# Antibody loops against a Saganbacteria plasmid stabilization protein

Target, the plasmid stabilization protein from Saganbacteria: MIYFFKPSFKRLFKKLQALKRDQVLEAIEALKIVLESKKSIEGLGLKLLSNNIWEIRSSLKDRIIFTFDDEIITFVLVGNHDEVKRYLKNL

Starting Fv, with heavy (HC) and light (LC) chains each numbered sequentially: VH: DVQLVESGGGLVQPGGSRKLSCSASGFTFDKANMHWVRQAPEKGLEWVAYIAAEVDVEYYADTVKGRFTISRDDPKNTLFLQMTSLRSEDTAMYYCVRSDRPTRRSDMDFWGQGTTLTVSS VL: DIVMTQATSSVPVTPGESVSISCRSSKSLLDDDGYNLLYWFLQRPGQSPQLLIYRASNRYSGVPDRFSGSGSGTAFTLTISRLEAEDVGVYYCMQNLEDPRTFGAGTKLELK

Structure prediction before any mutation:
Amino acid sequence: MIYFFKPSFKRLFKKLQALKRDQVLEAIEALKIVLESKKSIEGLGLKLLSNNIWEIRSSLKDRIIFTFDDEIITFVLVGNHDEVKRYLKNL
Amino acid sequence: DVQLVESGGGLVQPGGSRKLSCSASGFTFDKANMHWVRQAPEKGLEWVAYIAAEVDVEYYADTVKGRFTISRDDPKNTLFLQMTSLRSEDTAMYYCVRSDRPTRRSDMDFWGQGTTLTVSS
Amino acid sequence: DIVMTQATSSVPVTPGESVSISCRSSKSLLDDDGYNLLYWFLQRPGQSPQLLIYRASNRYSGVPDRFSGSGSGTAFTLTISRLEAEDVGVYYCMQNLEDPRTFGAGTKLELK
Repeated sequence: MIYFFKPSFKRLFKKLQALKRDQVLEAIEALKIVLESKKSIEGLGLKLLSNNIWEIRSSLKDRIIFTFDDEIITFVLVGNHDEVKRYLKNL
Repeated sequence: DVQLVESGGGLVQPGGSRKLSCSASGFTFDKANMHWVRQAPEKGLEWVAYIAAEVDVEYYADTVKGRFTISRDDPKNTLFLQMTSLRSEDTAMYYCVRSDRPTRRSDMDFWGQGTTLTVSS
Repeated sequence: DIVMTQATSSVPVTPGESVSISCRSSKSLLDDDGYNLLYWFLQRPGQSPQLLIYRASNRYSGVPDRFSGSGSGTAFTLTISRLEAEDVGVYYCMQNLEDPRTFGAGTKLELK
């Protein structure tokens, strides 16, 4: 698996409070374990949204959006439910 | 055992440049957030810069923004601080600092012994 | 920037007594999840700072139970019961709510 972070993700990550940044990093680590072991983890909230666009949760309110294609994972967004929904509408 | 060993300090003239290094061992470096914190002689602590694990997003104190660059080489377990346009007020002991465990636990929980930078007029 | 104030710069102490160190912030340190992002560090003479208390009241691993933290919002206290000679040094509070992270000026405990 190869992991990339888009500039959009980095910009949104930089705006998070410190503890929320740590929650995002923990969710990314959990995702790596799931994908590399092919074992599902409860509470991660791994969900296919459309085509190759996926979601996991970093907290009750925050989600991480990534693309998954040919063993390449690209992190695109982090934000709450409304922010994610708005972004996906504009794709 | 966790170790953080800073190096690269010393005497520099105002306007000069210097690159500090921090060699890390005893923990998973690529999963740790890393900081530089400085302490001027007989003074308190000042946070300087931070680089997030994985994402590599950088943060700087206003006093150093535009002059200092934090970076990391995860394969070599090394943290860097590139400093330019040095001023006398940059004279301090510079600490490499680890933030282990990204969630709800501790932050800035291991500090190196420091390396001294002296910027003489 | 969030200003951290430790009003007392030095406290003379005697081993065995209890001492409290105050820290105030210019802004509430409660995050969106209700955690107080206030941290305490000890710097012993000739040593690097070490973490004592994280998120206002949680002792870091290996820190003796004579160290306790309390407070919420903008006012915080570190209490050392049955003080030992090795507890002398400078105590710093730090906020971890937002960047730049900021420290108090320090409170020095020194033997009488």

All structures and outcomes here are computed predictions, and none has been measured experimentally.

## CDR-H2 and neighbouring loops

The first mutant pairs HC E58Q with LC D31S, and computed binding stays about level. In CDR-H2, HC Gln58 keeps the glutamate's backbone hydrogen bond to target Lys14. In CDR-L1, LC Ser31 only grazes target Gln17 and Leu19, as the aspartate does. HC Asp56 gains a salt bridge to target Lys10 without evident benefit, and the starting design remains the running best.

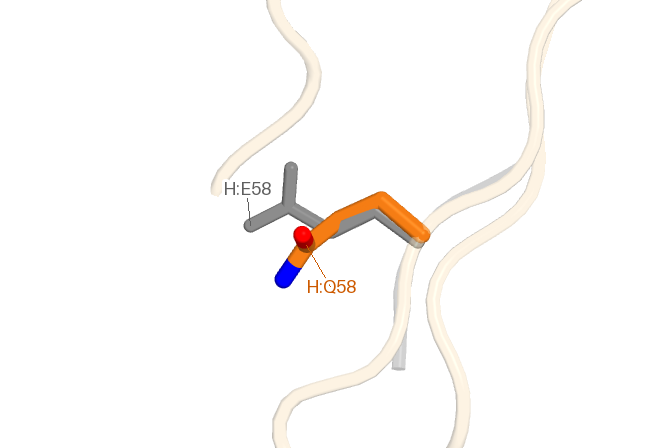
HC E58Q, with the old side chain gray and the new one orange; target residues, otherwise blue, are too distant to be drawn. Dashes in these pictures mark polar contacts in a single prediction; the text follows the consensus of the predictions, so the two can differ.

With HC E54M, the modelled interface improves. This CDR-H2 glutamate forms a salt bridge with target Lys32 but sits near the like charge of target Glu29. Methionine instead packs against target Leu25 and Glu29, so relieved repulsion and added nonpolar contact probably outweigh the lost bridge. The replacement is kept.

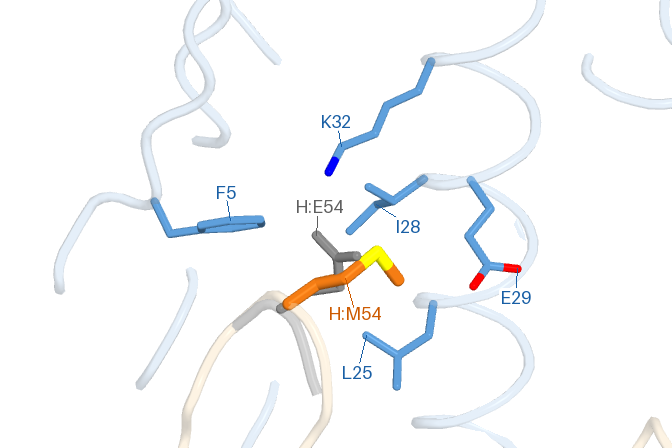
HC E54M with target Phe5, Leu25, Ile28, Glu29 and Lys32.

HC Y59T and HC R101Y together have a positive predicted effect. In CDR-H2, HC Thr59 retains contact with target Lys14 but not Arg21. In CDR-H3, HC Tyr101 gives up the arginine's salt bridges to target Glu26 and Glu29, resting against target Asp22, Leu25 and Glu26. Elsewhere, HC Val55 reaches target Leu25 and LC Leu97 gains a backbone hydrogen bond with target Ala18, while HC Glu58 loses its bond to target Lys14. Both replacements are carried forward, though neither can be credited alone.

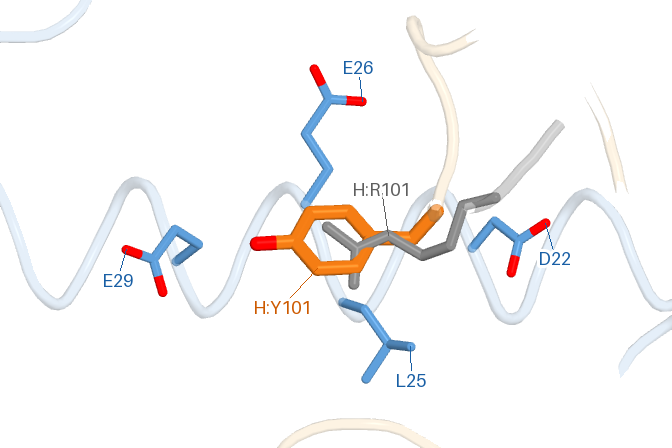
HC R101Y with target Asp22, Leu25, Glu26 and Glu29.

After HC V57F, computed binding goes down sharply. The CDR-H2 valine nestles against target Lys10, Phe13 and Lys14, whereas phenylalanine leaves Lys10 and reaches target Arg21. HC Tyr50, HC Ala52 and HC Met54 all lose packing, suggesting that the ring is too bulky for the loop to seat properly. Valine stays.

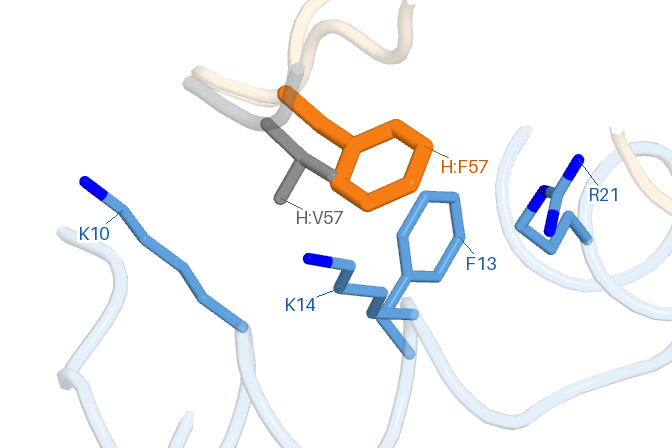
HC V57F with target Lys10, Phe13, Lys14 and Arg21.

## The surface shared by heavy and light loops

The next mutant combines HC A53M, HC P102L and LC D33Q, and computed binding goes up. Where alanine only brushes target Leu25, HC Met53 in CDR-H2 packs against Leu25 and Glu29. HC Leu102 in CDR-H3 loses the proline's faint contact with target Glu26. In CDR-L1, LC Gln33 trades a salt bridge with target Lys20 for a hydrogen bond to target Gln23, and LC Asp32 takes over the bridge. The added packing may help, but the contributions cannot be separated. All three replacements enter the running best.

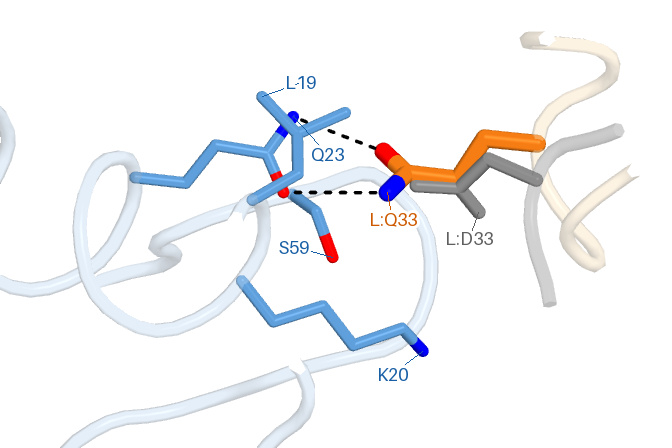
LC D33Q with target Leu19, Lys20, Gln23 and Ser59.

The predicted effect of HC R105I is roughly neutral. The CDR-H3 arginine forms a salt bridge with target Glu26, while isoleucine finds no lasting partner. That bridge seems to add little, perhaps because water competes for both charges. The running best is unchanged.

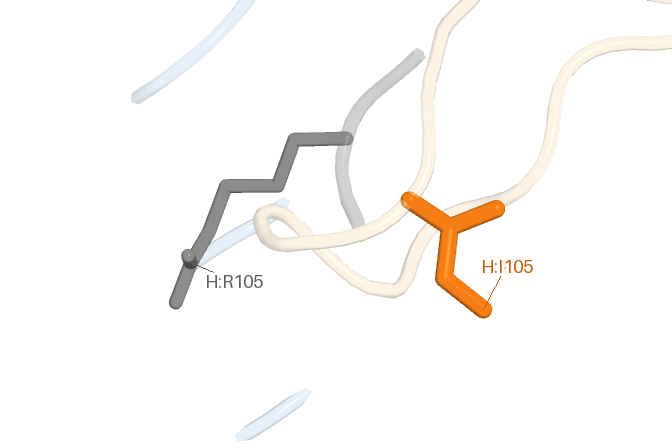
HC R105I, with the old binder laid onto the new pose and no target residue near enough to draw.

With LC Y35T and LC D99R, the modelled interface deteriorates severely. LC Thr35 in CDR-L1 still meets target Leu19, as the tyrosine does. In CDR-L3, LC Arg99 hydrogen-bonds to the backbone of target Lys14, but turns a salt bridge with target Arg21 into a meeting of positive charges. HC Tyr50 also loses contact with that target arginine. Charge reversal is a plausible cause, although the smaller LC residue 35 may contribute. Both replacements are dropped.

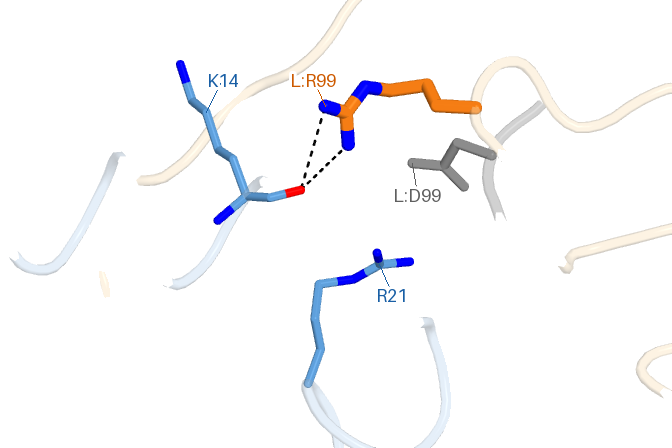
LC D99R with target Lys14 and Arg21.

HC V57S with LC Q33N has a strongly negative predicted effect. HC Ser57 keeps the valine's contact with target Phe13 but loses Lys10 and Lys14, and the bridge from HC Asp56 to target Lys10 disappears. The shorter LC Asn33 no longer hydrogen-bonds to target Gln23. Either loss of reach could matter, and neither replacement is kept.

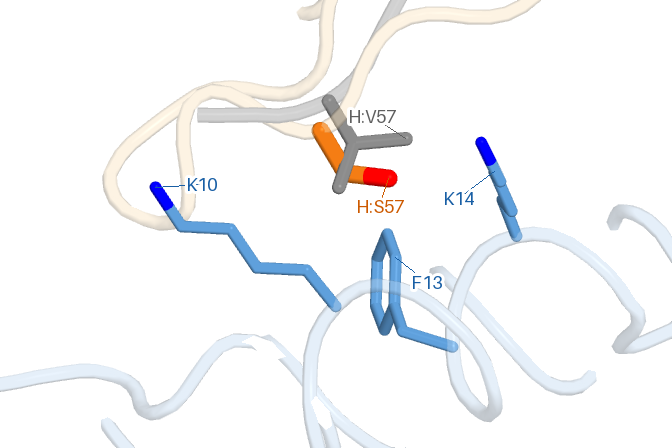
HC V57S with target Lys10, Phe13 and Lys14.

LC L97F and LC R101G, both in CDR-L3, leave computed binding about the same. LC Phe97 makes a backbone hydrogen bond to target Gln17, in place of the leucine's packing there and its backbone bond with target Ala18. LC Gly101 removes a positive charge near target Arg21. These effects may be small or may cancel, and the running best stands.

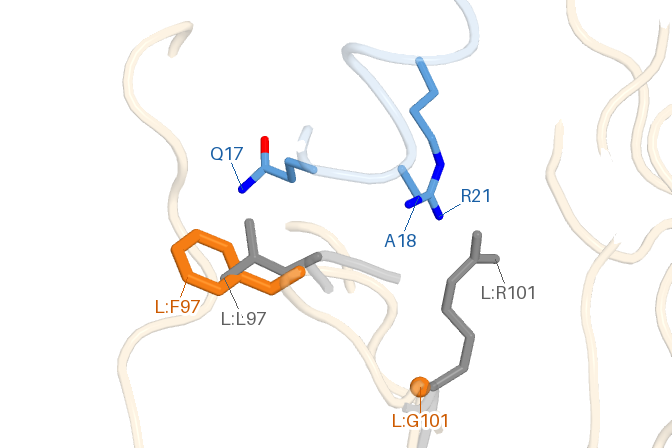
LC L97F and LC R101G with target Gln17, Ala18 and Arg21.

Under HC K31A and LC R101H, the modelled interface holds roughly steady. HC Ala31 in CDR-H1 gives up packing and a salt bridge with target Glu29, but also sheds a like charge near target Lys32. LC His101 avoids the arginine's like-charge pairing with target Arg21 and only skims target Ala18. Attraction and repulsion may be lost in similar measure. The pair is set aside.

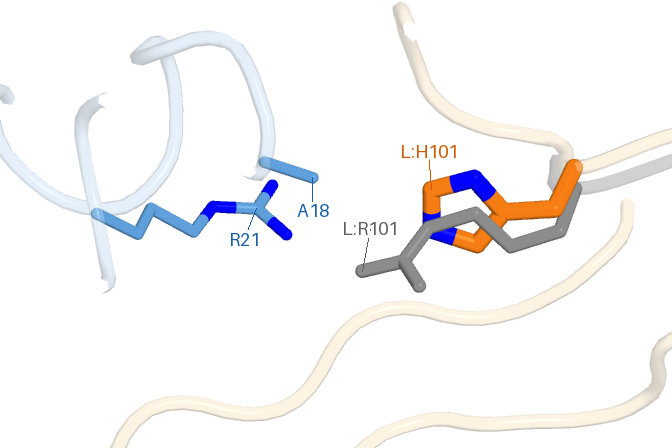
LC R101H with target Ala18 and Arg21.

## The heavy chain around target Glu26

For HC T59D with HC Y101W, the predicted effect is negative. HC Asp59 lies against target Lys14 like the threonine, without forming a salt bridge. HC Trp101 keeps the tyrosine's contact with target Glu26 but loses the one it has by now with Glu29. HC Glu58 regains its backbone bond to target Lys14, to no net benefit. An unpaired charge or a poorly fitting ring could be responsible, and neither replacement is adopted.

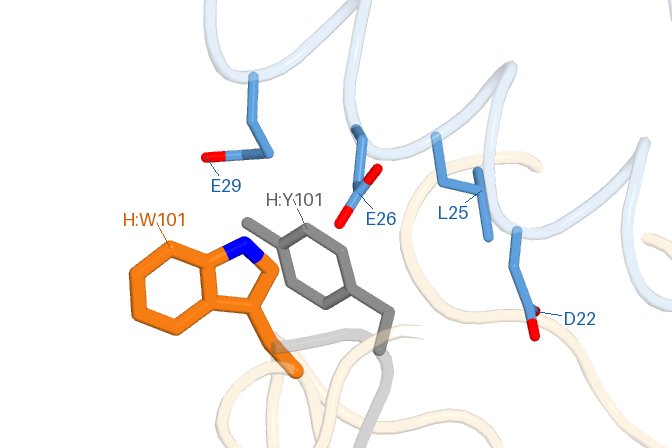
HC Y101W with target Asp22, Leu25, Glu26 and Glu29.

HC R105L leaves computed binding essentially unchanged. Like isoleucine, leucine loses the salt bridge to target Glu26 and makes no stable contact, while LC Asp32 gains a bridge to target Lys61. The arginine again looks dispensable, though it stays in the running best.

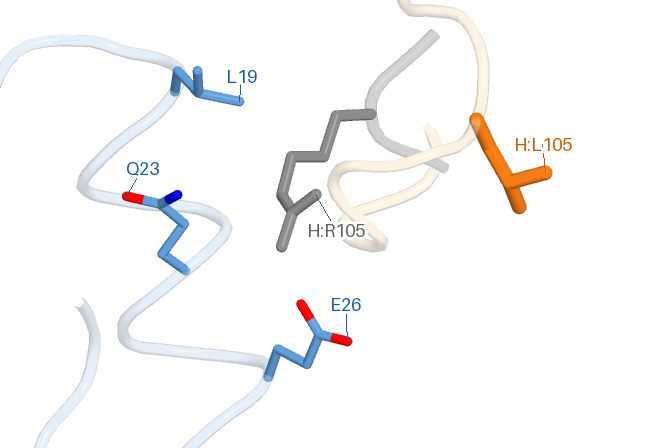
HC R105L with target Leu19, Gln23 and Glu26.

When HC Y50R, HC V55M and HC Y101F are combined, computed binding goes down steeply. In CDR-H2, HC Arg50 puts a positive charge beside target Arg21, where the tyrosine provides packing. HC Met55 adds target Phe9 to the valine's Phe5 and Phe13 contacts, and HC Phe101 adds target Leu25, but HC Asp56 loses its bridge to target Lys10. Repulsion plausibly outweighs the extra packing, although no replacement is isolated. The mutant is discarded.

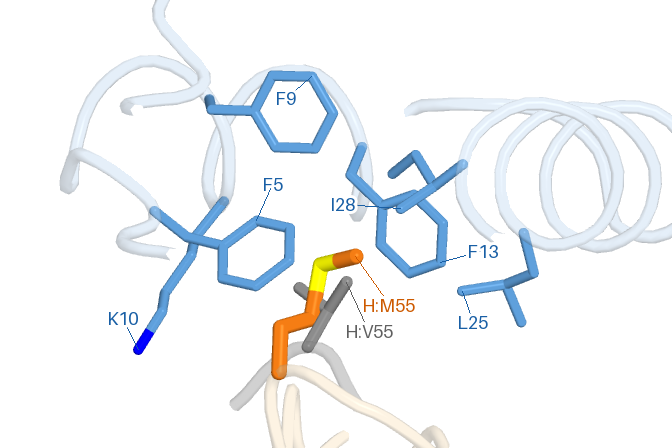
HC V55M with target Phe5, Phe9, Lys10, Phe13, Leu25 and Ile28.

## CDR-L3 and CDR-H2, from target Ala18 to Lys10

LC N96T has no appreciable predicted effect. Both side chains at this CDR-L3 position make only glancing contact with target Ala18. LC Leu97 loses its backbone bond to that alanine while HC Thr103 gains packing against target Asp22, possibly an even trade. Asparagine is retained.

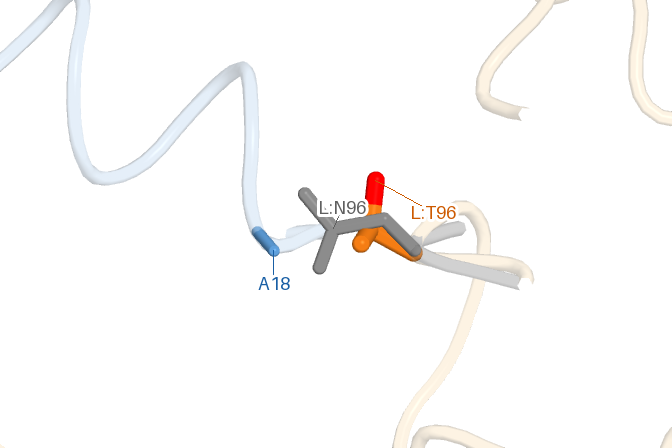
LC N96T with target Ala18.

With HC V57E, the modelled interface deteriorates. Glutamate preserves the valine's packing against target Lys10, Phe13 and Lys14, but forms no salt bridge with either lysine, and HC Asp56 loses its own. Holding an unpaired charge against an aromatic surface is probably costly. Valine again stays.

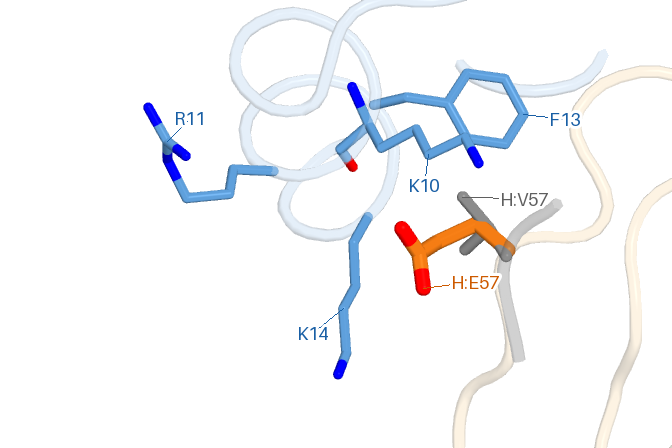
HC V57E with target Lys10, Arg11, Phe13 and Lys14.

HC V55S, HC V57S and LC Y35L together have a large negative predicted effect. In the running best, the two valines cover target Phe5, Lys10, Phe13 and Lys14, and the tyrosine meets target Leu19. The mutant cannot be placed reliably on the target, so it offers no contacts to explain the result, and lost hydrophobic packing is only an inference. It is not carried forward.

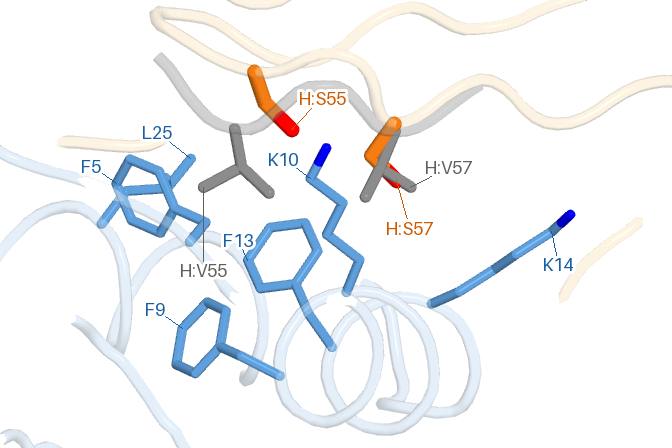
HC V55S and HC V57S laid onto the earlier design's pose, with target Phe5, Phe9, Lys10, Phe13, Lys14 and Leu25.

## The whole interface

The best design overall: VH: DVQLVESGGGLVQPGGSRKLSCSASGFTFDKANMHWVRQAPEKGLEWVAYIAMMVDVETYADTVKGRFTISRDDPKNTLFLQMTSLRSEDTAMYYCVRSDYLTRRSDMDFWGQGTTLTVSS VL: DIVMTQATSSVPVTPGESVSISCRSSKSLLDDQGYNLLYWFLQRPGQSPQLLIYRASNRYSGVPDRFSGSGSGTAFTLTISRLEAEDVGVYYCMQNLEDPRTFGAGTKLELK

It carries HC A53M, E54M, Y59T, R101Y and P102L, plus LC D33Q. Its computed binding is far better than the starting design's, and its interface is predicted with confidence.

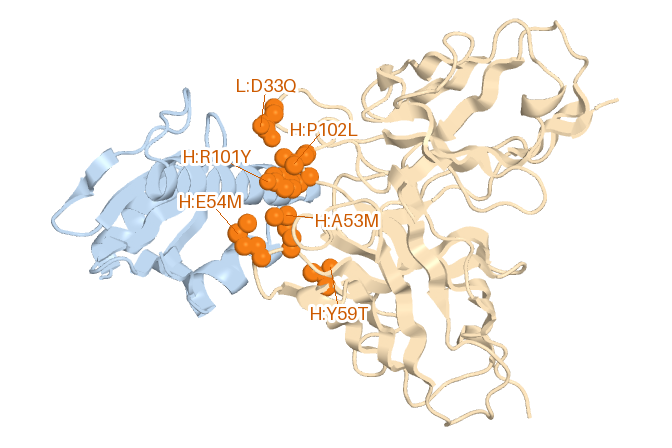
The final complex, with the target pale blue, the binder pale orange and side chains that differ from the start as orange spheres.

The predictions favor a nonpolar CDR-H2 face against target Phe5, Phe13, Leu25 and Ile28. The clearest evidence supports flexible methionine at HC 54 and compact, uncharged valine at HC 57. HC Met53, HC Val55, HC Thr59 and HC Tyr101 extend the packing, though their support comes only from combined replacements.

Around this patch, the favored design meets target Arg21 with aromatic HC Tyr50 and acidic LC Asp99, target Leu19 with LC Tyr35, target Lys20 with LC Asp32, and target Gln23 with LC Gln33. HC 105 and LC 96 tolerate the replacements tried. The predictions argue against a bulky ring or an acid at HC 57 and, less directly, against shrinking the CDR-H2 valines to serine or adding positive charge beside target Arg21.